# Designing a nanobody against a plant DRBM domain-containing protein

The target was a DRBM domain-containing protein from the fabids, and the sequence used may represent a single domain of it.

Target sequence: MTSFLCLLPQVLFNVKHVSQSNIVELDGACYDNNWILPTYRVSPSDGGFQADVTVKGMEFECSSVGGLCSNPREARESAAAQVLAKLRSMAGQA

The binder was a nanobody (VHH) of 124 residues.

Starting design: QVQLVESGGGLVQAGGSLRLSCAASRRTFSSYDYAWFRQAPGKEREFVAKIVKIFGGITYGDSVKGRFTISRDNAEYLVYLQMDSLKPEDTAVYYCAARTRFYLSYSAEKYDYWGQGTQVTVSS

Folding the sequences together gives this model.
Amino acid sequence: MTSFLCLLPQVLFNVKHVSQSNIVELDGACYDNNWILPTYRVSPSDGGFQADVTVKGMEFECSSVGGLCSNPREARESAAAQVLAKLRSMAGQA
Amino acid sequence: QVQLVESGGGLVQAGGSLRLSCAASRRTFSSYDYAWFRQAPGKEREFVAKIVKIFGGITYGDSVKGRFTISRDNAEYLVYLQMDSLKPEDTAVYYCAARTRFYLSYSAEKYDYWGQGTQVTVSS
């Protein structure tokens, strides 16, 4: 499996990029708490893209709309950032 | 089965401080949300503080906010309750509790596992 060594720098780069990703952080929070993974919806808006994201926990449902972005992935990242902020507030102050 | 063991209770004068510890098993420590509850004679069990897995979130009951601090030591599998500026009204049995799932609610019935309790007595 020579491809593992050839992919390792790429994987490490993607992991480093992913560690800065709100989408990945939100997936991790849902996975760690046995929640359904987040549901995203991306819509065209004003010449760009906007996303909403919903997280369902045991006794709550939390949704946010992100900012207007140039592409769907950035729109999802923005929405994830908003839901993460709500989830941090609901979990309590650190 | 999950075991929670409280320690650090005792007699202290009003205005004093006390630190409670809750020892949890290694297997359960990282998977659980933790809380402290207390119960005075003839009263219902009262929520004191919780520390949750998600983002390390912390919530205090109104009667203790600003005086008590909850924390956790992941290396030693301990949850602490630092109690400062103690009042006679803080006299109670203090219980450590744990649950597997995140709930917004701080009601006692949402907690699956409980310690035996440790007595805290605050004298005038």

Residues are numbered sequentially along each chain, not by an antibody numbering scheme. Every structure described here was computed, as was every verdict on whether a change strengthened, weakened or maintained binding; nothing was measured.

The site on the target drew on two helical stretches, one carrying A29, D32 and N33 and the other L84, L87, R88, M90 and A91. It also included the strand residue F60 and the loop residues W35, M58, E59, G92 and Q93. The nanobody approached this mixture of nonpolar and polar groups with its CDR2 and CDR3 loops.

Each design below made one change to the reference, meaning the best design up to that point, and was compared with it. The starting design served as the first reference.

## Design 1: V52P

V52, in the binder's CDR2, lay against the target's A91. With proline in its place, the nanobody was predicted to bind much worse, and the change was discarded.

No reliable binding pose emerged. Proline resembles valine in size, but its ring restricts the backbone and removes the amide hydrogen. It may therefore have distorted a loop whose next few residues all touched the target.

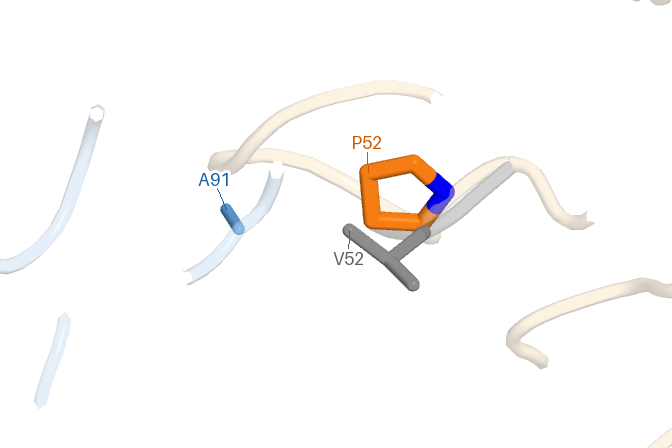
V52P, superposed on the earlier design's pose near the target's A91, with the old side chain in gray, the new one in orange and target residues in blue. In every panel, a dashed line is a polar contact in that particular model; the text follows the consensus of the predictions, so the two can differ.

## Design 2: F55I

The ring of F55, also in CDR2, rested on the target's A29, L84, L87 and R88, spanning both helical stretches. Predicted binding was much worse with isoleucine, so phenylalanine stayed.

The variant could not be placed on the target with any certainty. Isoleucine is hydrophobic too, but it is smaller and branches close to the backbone. The result suggested that this patch needed a particular shape as well as a nonpolar surface.

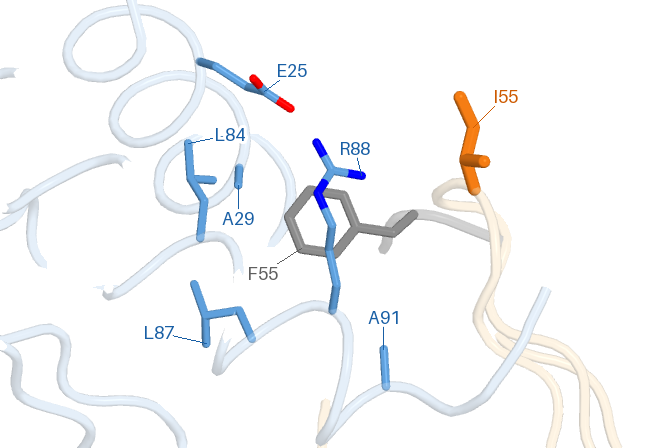
F55I overlaid on the earlier pose, among target residues E25, A29, L84, L87, R88 and A91.

## Design 3: F102A

In CDR3, the binder's F102 sat against the target's F60, M90 and A91. Cutting it back to alanine gave a design predicted to bind much worse, and it was dropped.

The modelling found no convincing complex. A methyl group cannot cover the surface that a phenyl ring covers, so the change probably removed one of the main hydrophobic anchors.

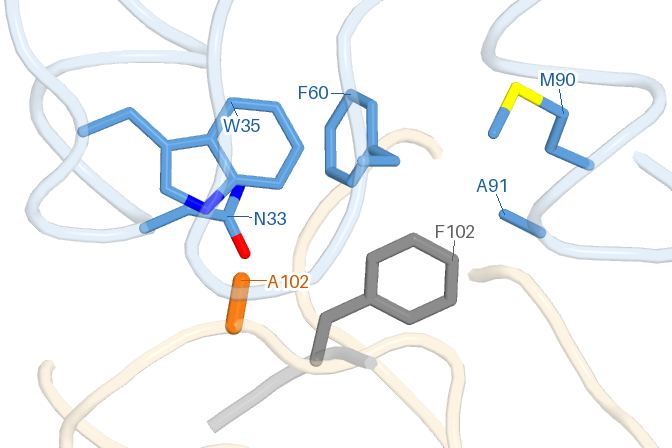
F102A, shown with the target's N33, W35, F60, M90 and A91.

## Design 4: R101S

The neighboring CDR3 residue, R101, leaned on the target's M58. The serine variant was predicted to bind better and became the reference.

S101 still touched M58, and it added hydrogen bonds to the target's W35 and to the backbone of N33. Elsewhere, the contact between the binder's V52 and the target's A91 faded. Arginine had made no salt bridge here, so its length and charge apparently bought little. A short polar residue probably suited the nearby hydrogen-bonding groups better, with less flexibility to give up on binding.

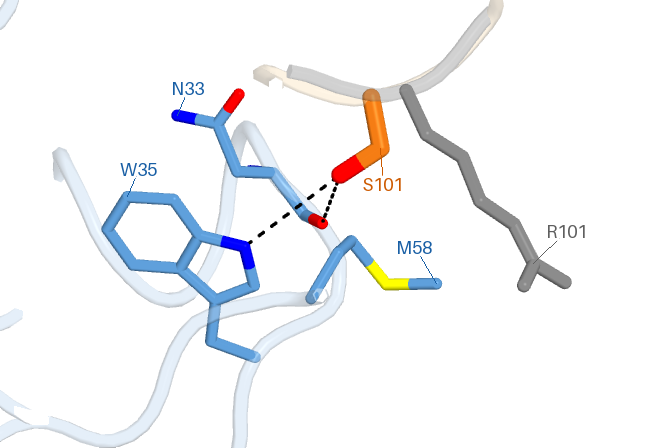
R101S beside target residues N33, W35 and M58.

## Design 5: V52A

In the new reference, the binder's V52 only grazed the target's A91. Shortening it to alanine made predicted binding worse, and valine was retained.

The nanobody adopted a different pose, in which A52 met the target's D32. Since both proline and alanine did poorly here, valine may have mattered more for supporting the shape of CDR2 than for its own slight contact with the target.

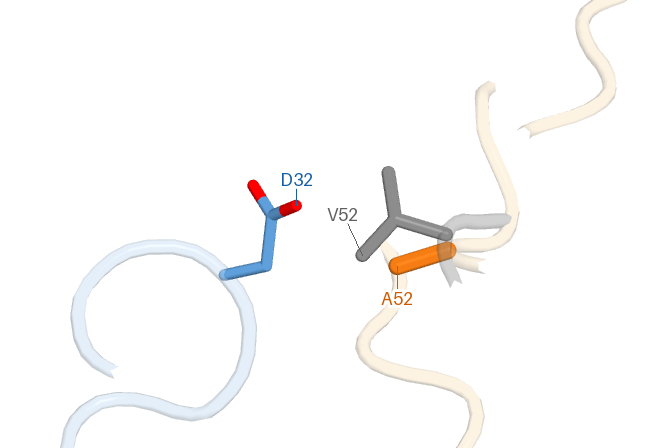
V52A near the target's D32, with the old binder superposed on the new pose.

## Design 6: S105R

The binder's S105, in CDR3, formed a backbone hydrogen bond to the target's E59. With arginine at this position, the design was predicted to bind much worse and was set aside.

No dependable pose was obtained. Placing a positive charge near a glutamate can look attractive, but a salt bridge needs both room and suitable geometry. The long side chain may instead have crowded the target's loop around E59 or disturbed CDR3 itself.

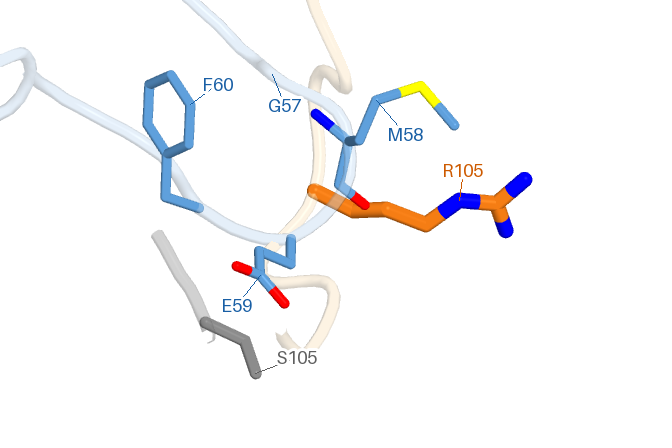
S105R laid over the earlier pose, next to the target's G57, M58, E59 and F60.

## Design 7: S101P

The binder's S101 hydrogen-bonded to the target's W35 and N33 backbone and also touched M58. Proline here led to much worse predicted binding, so serine remained.

The complex no longer settled into a clear arrangement. Proline has neither a hydroxyl group nor a backbone amide hydrogen, and it could also have bent the loop just before F102. Smallness alone therefore seemed an insufficient explanation for serine's advantage over arginine.

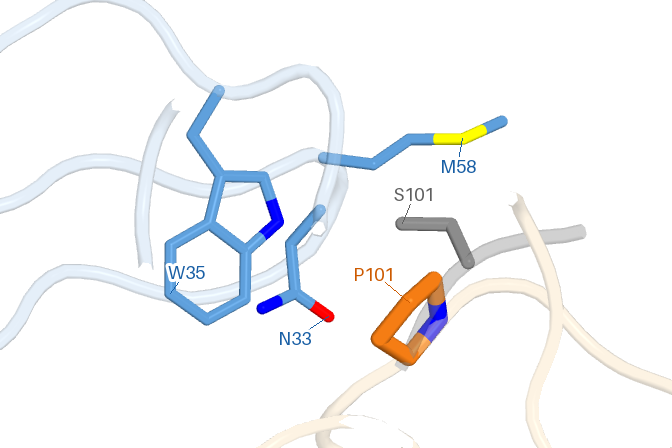
S101P with the target's N33, W35 and M58.

## Design 8: A108P

A108 lay further along the binder's CDR3 and had no consistent contact with the target. The proline variant was predicted to bind about as well as the reference, which was left unchanged.

P108 stayed clear of the target as well. Unlike positions 52 and 101, this position lay outside the interface, and its backbone presumably could accept the ring without moving the contacting residues.

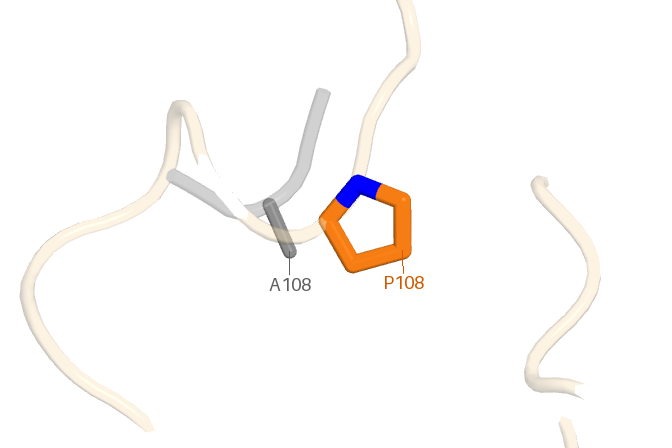
A108P, with no target residue near enough to be drawn.

## Design 9: T59M

The binder's T59, beside the contacting part of CDR2, brushed the target's A91 and G92. Methionine in its place was predicted to bind worse and was not kept.

M59 made fuller contact with both residues, but the backbone-to-backbone hydrogen bond between the binder's I58 and the target's Q93 disappeared. The longer side chain may have nudged the two chains out of alignment, gaining some packing at the cost of a more valuable interaction.

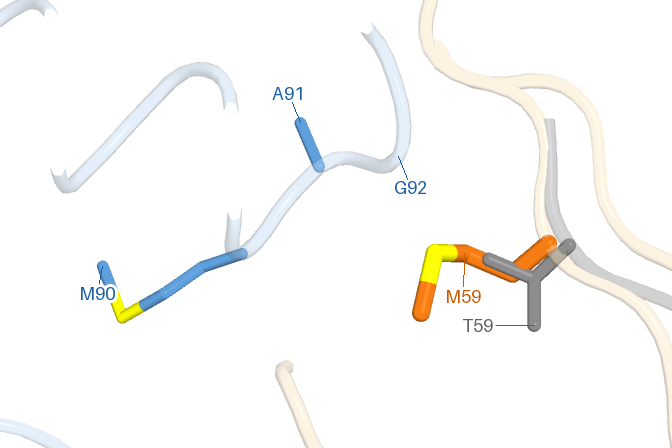
T59M alongside target residues M90, A91 and G92.

## Design 10: I54T

I54, in the binder's CDR2, lay against the target's W35. Exchanging it for threonine made predicted binding much worse, and the reference stood.

The variant had no well-defined position on the target. Threonine keeps isoleucine's branching but is shorter and carries a hydroxyl group. The likely problem was the loss of nonpolar bulk in a hydrophobic part of the site.

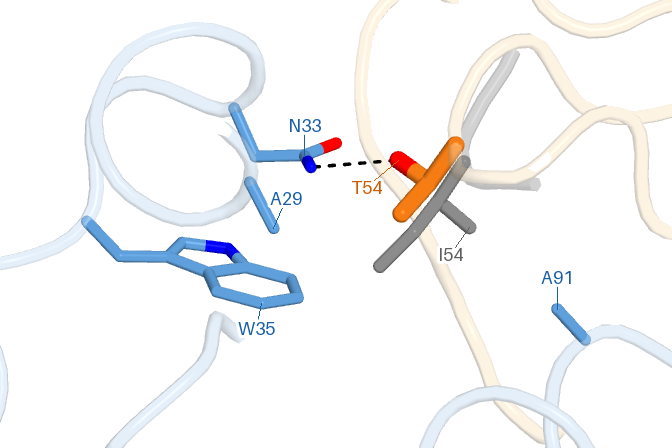
I54T among the target's A29, N33, W35 and A91.

## Design 11: S105H

The binder's S105, whose backbone hydrogen-bonded to the target's E59, was next changed to histidine. This design was predicted to bind much worse and was rejected.

As with arginine, no trustworthy pose was found. A flexible, charged chain and a compact ring had now given the same result. Both are considerably larger than serine, which pointed to limited space at this position.

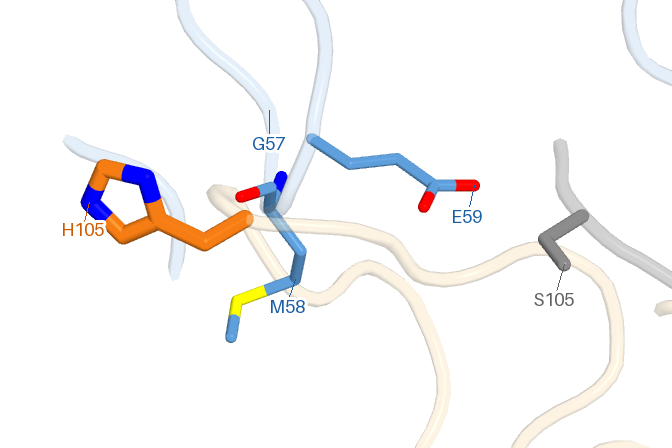
S105H superposed on the earlier pose, near the target's G57, M58 and E59.

## Design 12: Y106N

Y106, in the binder's CDR3, made no lasting contact with the target. With asparagine there, the nanobody was predicted to bind better, and this design replaced the reference, carrying R101S with it.

N106 did not engage the target either, but its surroundings changed. The binder's L104 and S105 lost their backbone hydrogen bonds to the target's E59, while the binder's K110 gained a salt bridge with that glutamate. Removing the large ring may have let CDR3 rearrange and bring the lysine into reach. The hydrogen bond from S105 thus appeared dispensable, consistent with bulk having been the problem at position 105.

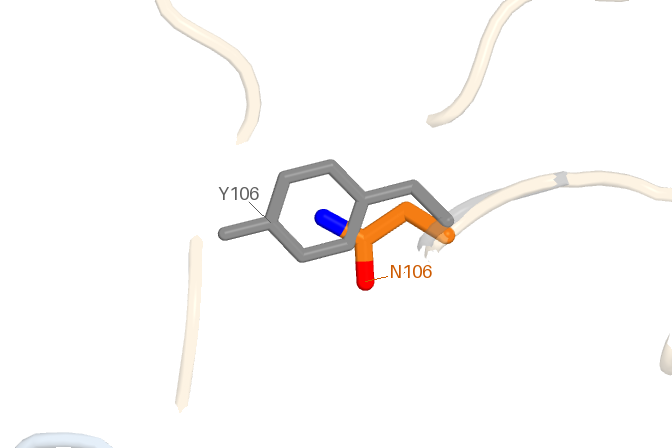
Y106N, which has no target residue close enough to appear.

## Design 13: G57E

The binder's G57, in CDR2, made only glancing contact with the target's A91, G92 and Q93. Introducing glutamate gave much worse predicted binding, and glycine was kept.

The new contacts looked favorable. E57 lay against the target's R88, A91 and G92 and formed a salt bridge with R88. The binder's I54 reached the target's L87, and its S101 and F102 made hydrogen bonds to the target's N33 that were not steady in this reference. However, the backbone bond between the binder's I58 and the target's Q93 was lost, as it had been with T59M. That loss, perhaps with strain from replacing a flexible glycine, may have outweighed the gains.

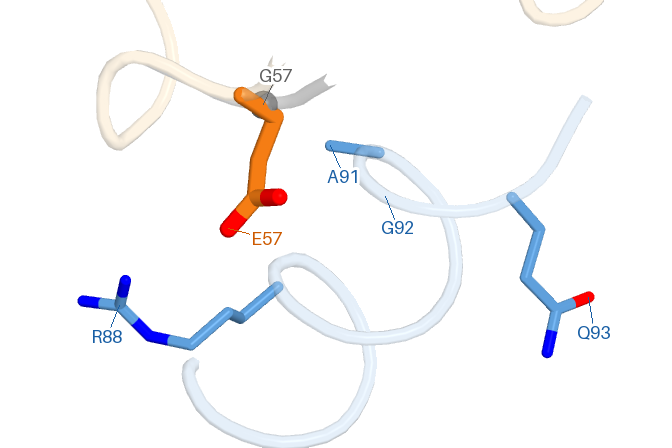
G57E with target residues R88, A91, G92 and Q93.

## Design 14: F55L

In this reference, the binder's F55 covered the target's L84, L87 and R88. The leucine variant was predicted to bind much worse and was not carried forward.

L55 touched the same residues and also the target's E25. The binder's I54 gained contact with the target's L87, its T59 hydrogen-bonded to the backbone of A91, and its S101 bonded to W35, while its L104 lost contact with the target's F60. These contacts did not readily explain so large a decline. Taken with F55I, the result suggested that an aliphatic side chain could not reproduce the fit of the flat ring.

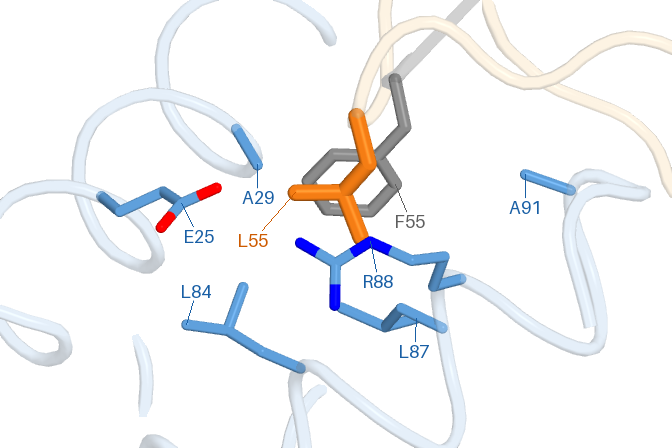
F55L surrounded by the target's E25, A29, L84, L87, R88 and A91.

## Design 15: K53Q

K53, in the binder's CDR2, donated a hydrogen bond to the backbone of the target's D32. Predicted binding was worse with glutamine, so lysine stayed.

Q53 hydrogen-bonded to the target's N33 instead. Lysine's longer reach and positive charge probably suited the backbone carbonyl of an acidic residue, and a neutral bond to the adjacent residue seemed a poorer substitute.

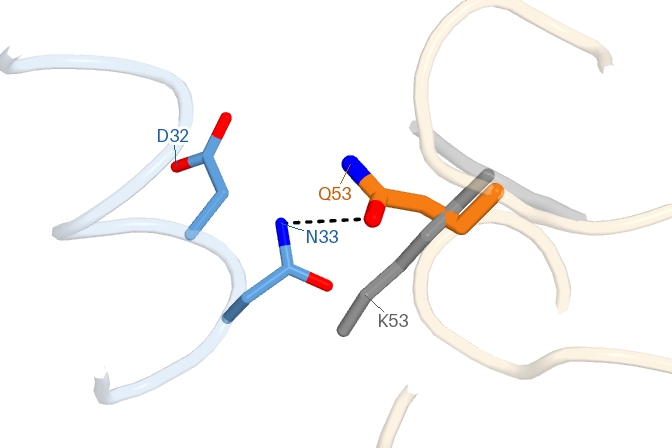
K53Q next to the target's D32 and N33.

## Design 16: I54L

The binder's I54, still resting on the target's W35, was changed to its isomer leucine. The design was predicted to bind better and became the reference, retaining R101S and Y106N.

L54 lay against the target's A91 instead of W35. In CDR3, S101 regained steady hydrogen bonds to the target's W35 and N33 backbone, and the backbone of F102 bonded to N33. Leucine preserves the nonpolar bulk that threonine lacked but branches further from the backbone. That shape may have allowed CDR3 to sit more snugly against N33 and W35.

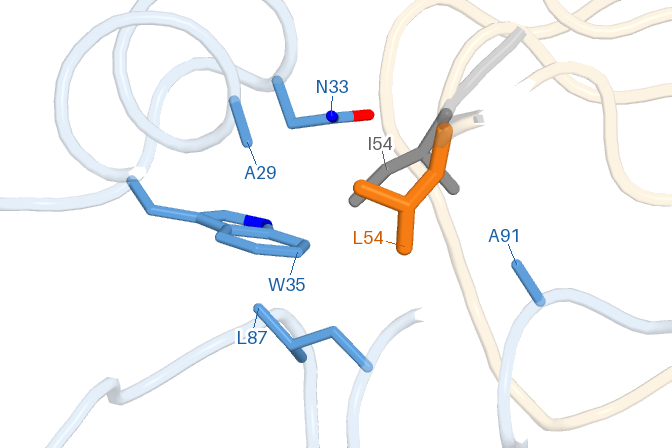
I54L with target residues A29, N33, W35, L87 and A91.

## Design 17: F55W

The binder's F55, lying on the target's L84, L87 and R88, was enlarged to tryptophan. The result was predicted to bind much worse, and the change was abandoned.

No credible pose was found. Tryptophan is aromatic, but its double ring was probably too large for the space. With two smaller hydrophobic residues also disfavored, the position appeared closely matched to phenylalanine.

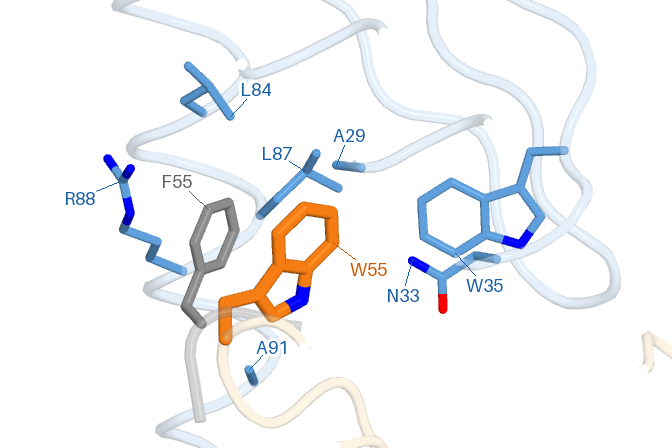
F55W amid the target's A29, N33, W35, L84, L87, R88 and A91.

## Design 18: I58G

The binder's I58 held the target's Q93 through a hydrogen bond between their backbones. With glycine there, predicted binding was much worse, and isoleucine was retained.

The binding pose became uncertain. Glycine can make the same backbone bond in principle, but this change created a run of three glycines in CDR2. The branched side chain had probably helped to hold the backbone in a shape ready to pair with the target.

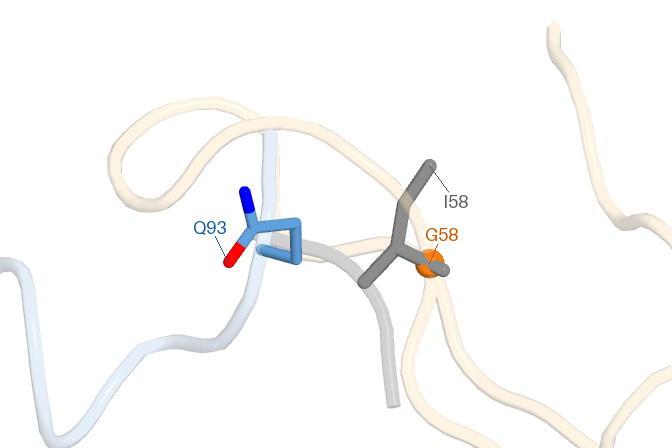
I58G overlaid on the earlier pose beside the target's Q93.

## Design 19: F102N

The binder's F102 now contacted the target's W35, F60, M90 and A91, and its backbone hydrogen-bonded to N33. The asparagine variant was predicted to bind much worse and was discarded.

N102 kept no stable contact with the target. The binder's S101 also lost its hydrogen bonds to the target's N33 and W35, although its K110 gained packing against the target's E59. Like alanine, a small polar amide could not cover the hydrophobic patch, and without that anchor the adjacent polar contacts apparently gave way.

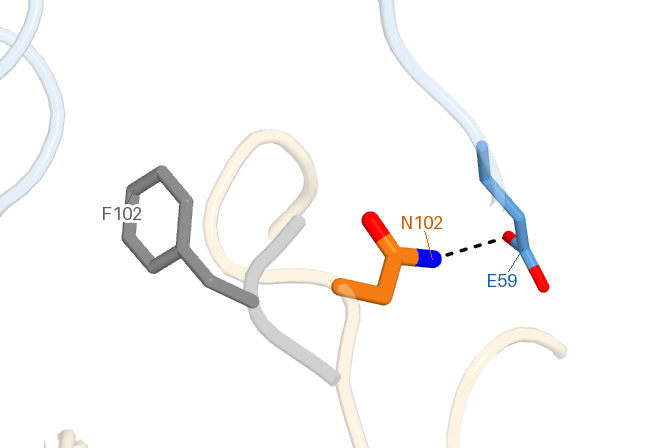
F102N and the target's E59, with the old binder superposed on the new pose.

## The final design

The best design overall was design 16, which combined R101S, Y106N and I54L. It was predicted to bind much better than the starting design, and its interface was modelled with confidence.

Final sequence: QVQLVESGGGLVQAGGSLRLSCAASRRTFSSYDYAWFRQAPGKEREFVAKIVKLFGGITYGDSVKGRFTISRDNAEYLVYLQMDSLKPEDTAVYYCAARTSFYLSNSAEKYDYWGQGTQVTVSS

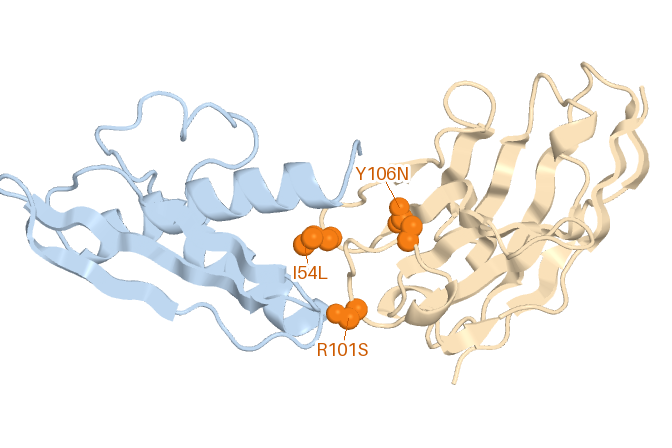
The whole final complex, with the target in pale blue, the binder in pale orange and the side chains that differ from the start as orange spheres.

## What this target wants from a binder

The predictions favored two phenylalanine anchors. The binder's F55 covered the target's L84, L87 and R88, while its F102 covered W35, F60, M90 and A91. Neither accepted any replacement tried. Nonpolar support came from leucine at binder position 54, against the target's A91, and valine was preferred at 52. The binder's Y103, on the target's M58 and E59, and L104, on F60 and M90, extended the interface but were never varied.

Around this core, the predictions favored well-placed polar groups: lysine at binder position 53 for the target's D32 backbone, serine at 101 for N33 and W35, and lysine at 110 for E59. That salt bridge appeared when asparagine replaced tyrosine at 106. The backbone pairing of the binder's I58 with the target's Q93 also seemed worth protecting, with isoleucine kept at 58, glycine at 57 and threonine at 59.

The changes to avoid, on these predictions, were proline at binder positions 52 and 101, bulky residues at 105, a small polar residue at 54, and any reshaping of the two anchors. Added contacts, even a salt bridge, did not improve predicted binding when they came at the expense of the backbone pairing with Q93.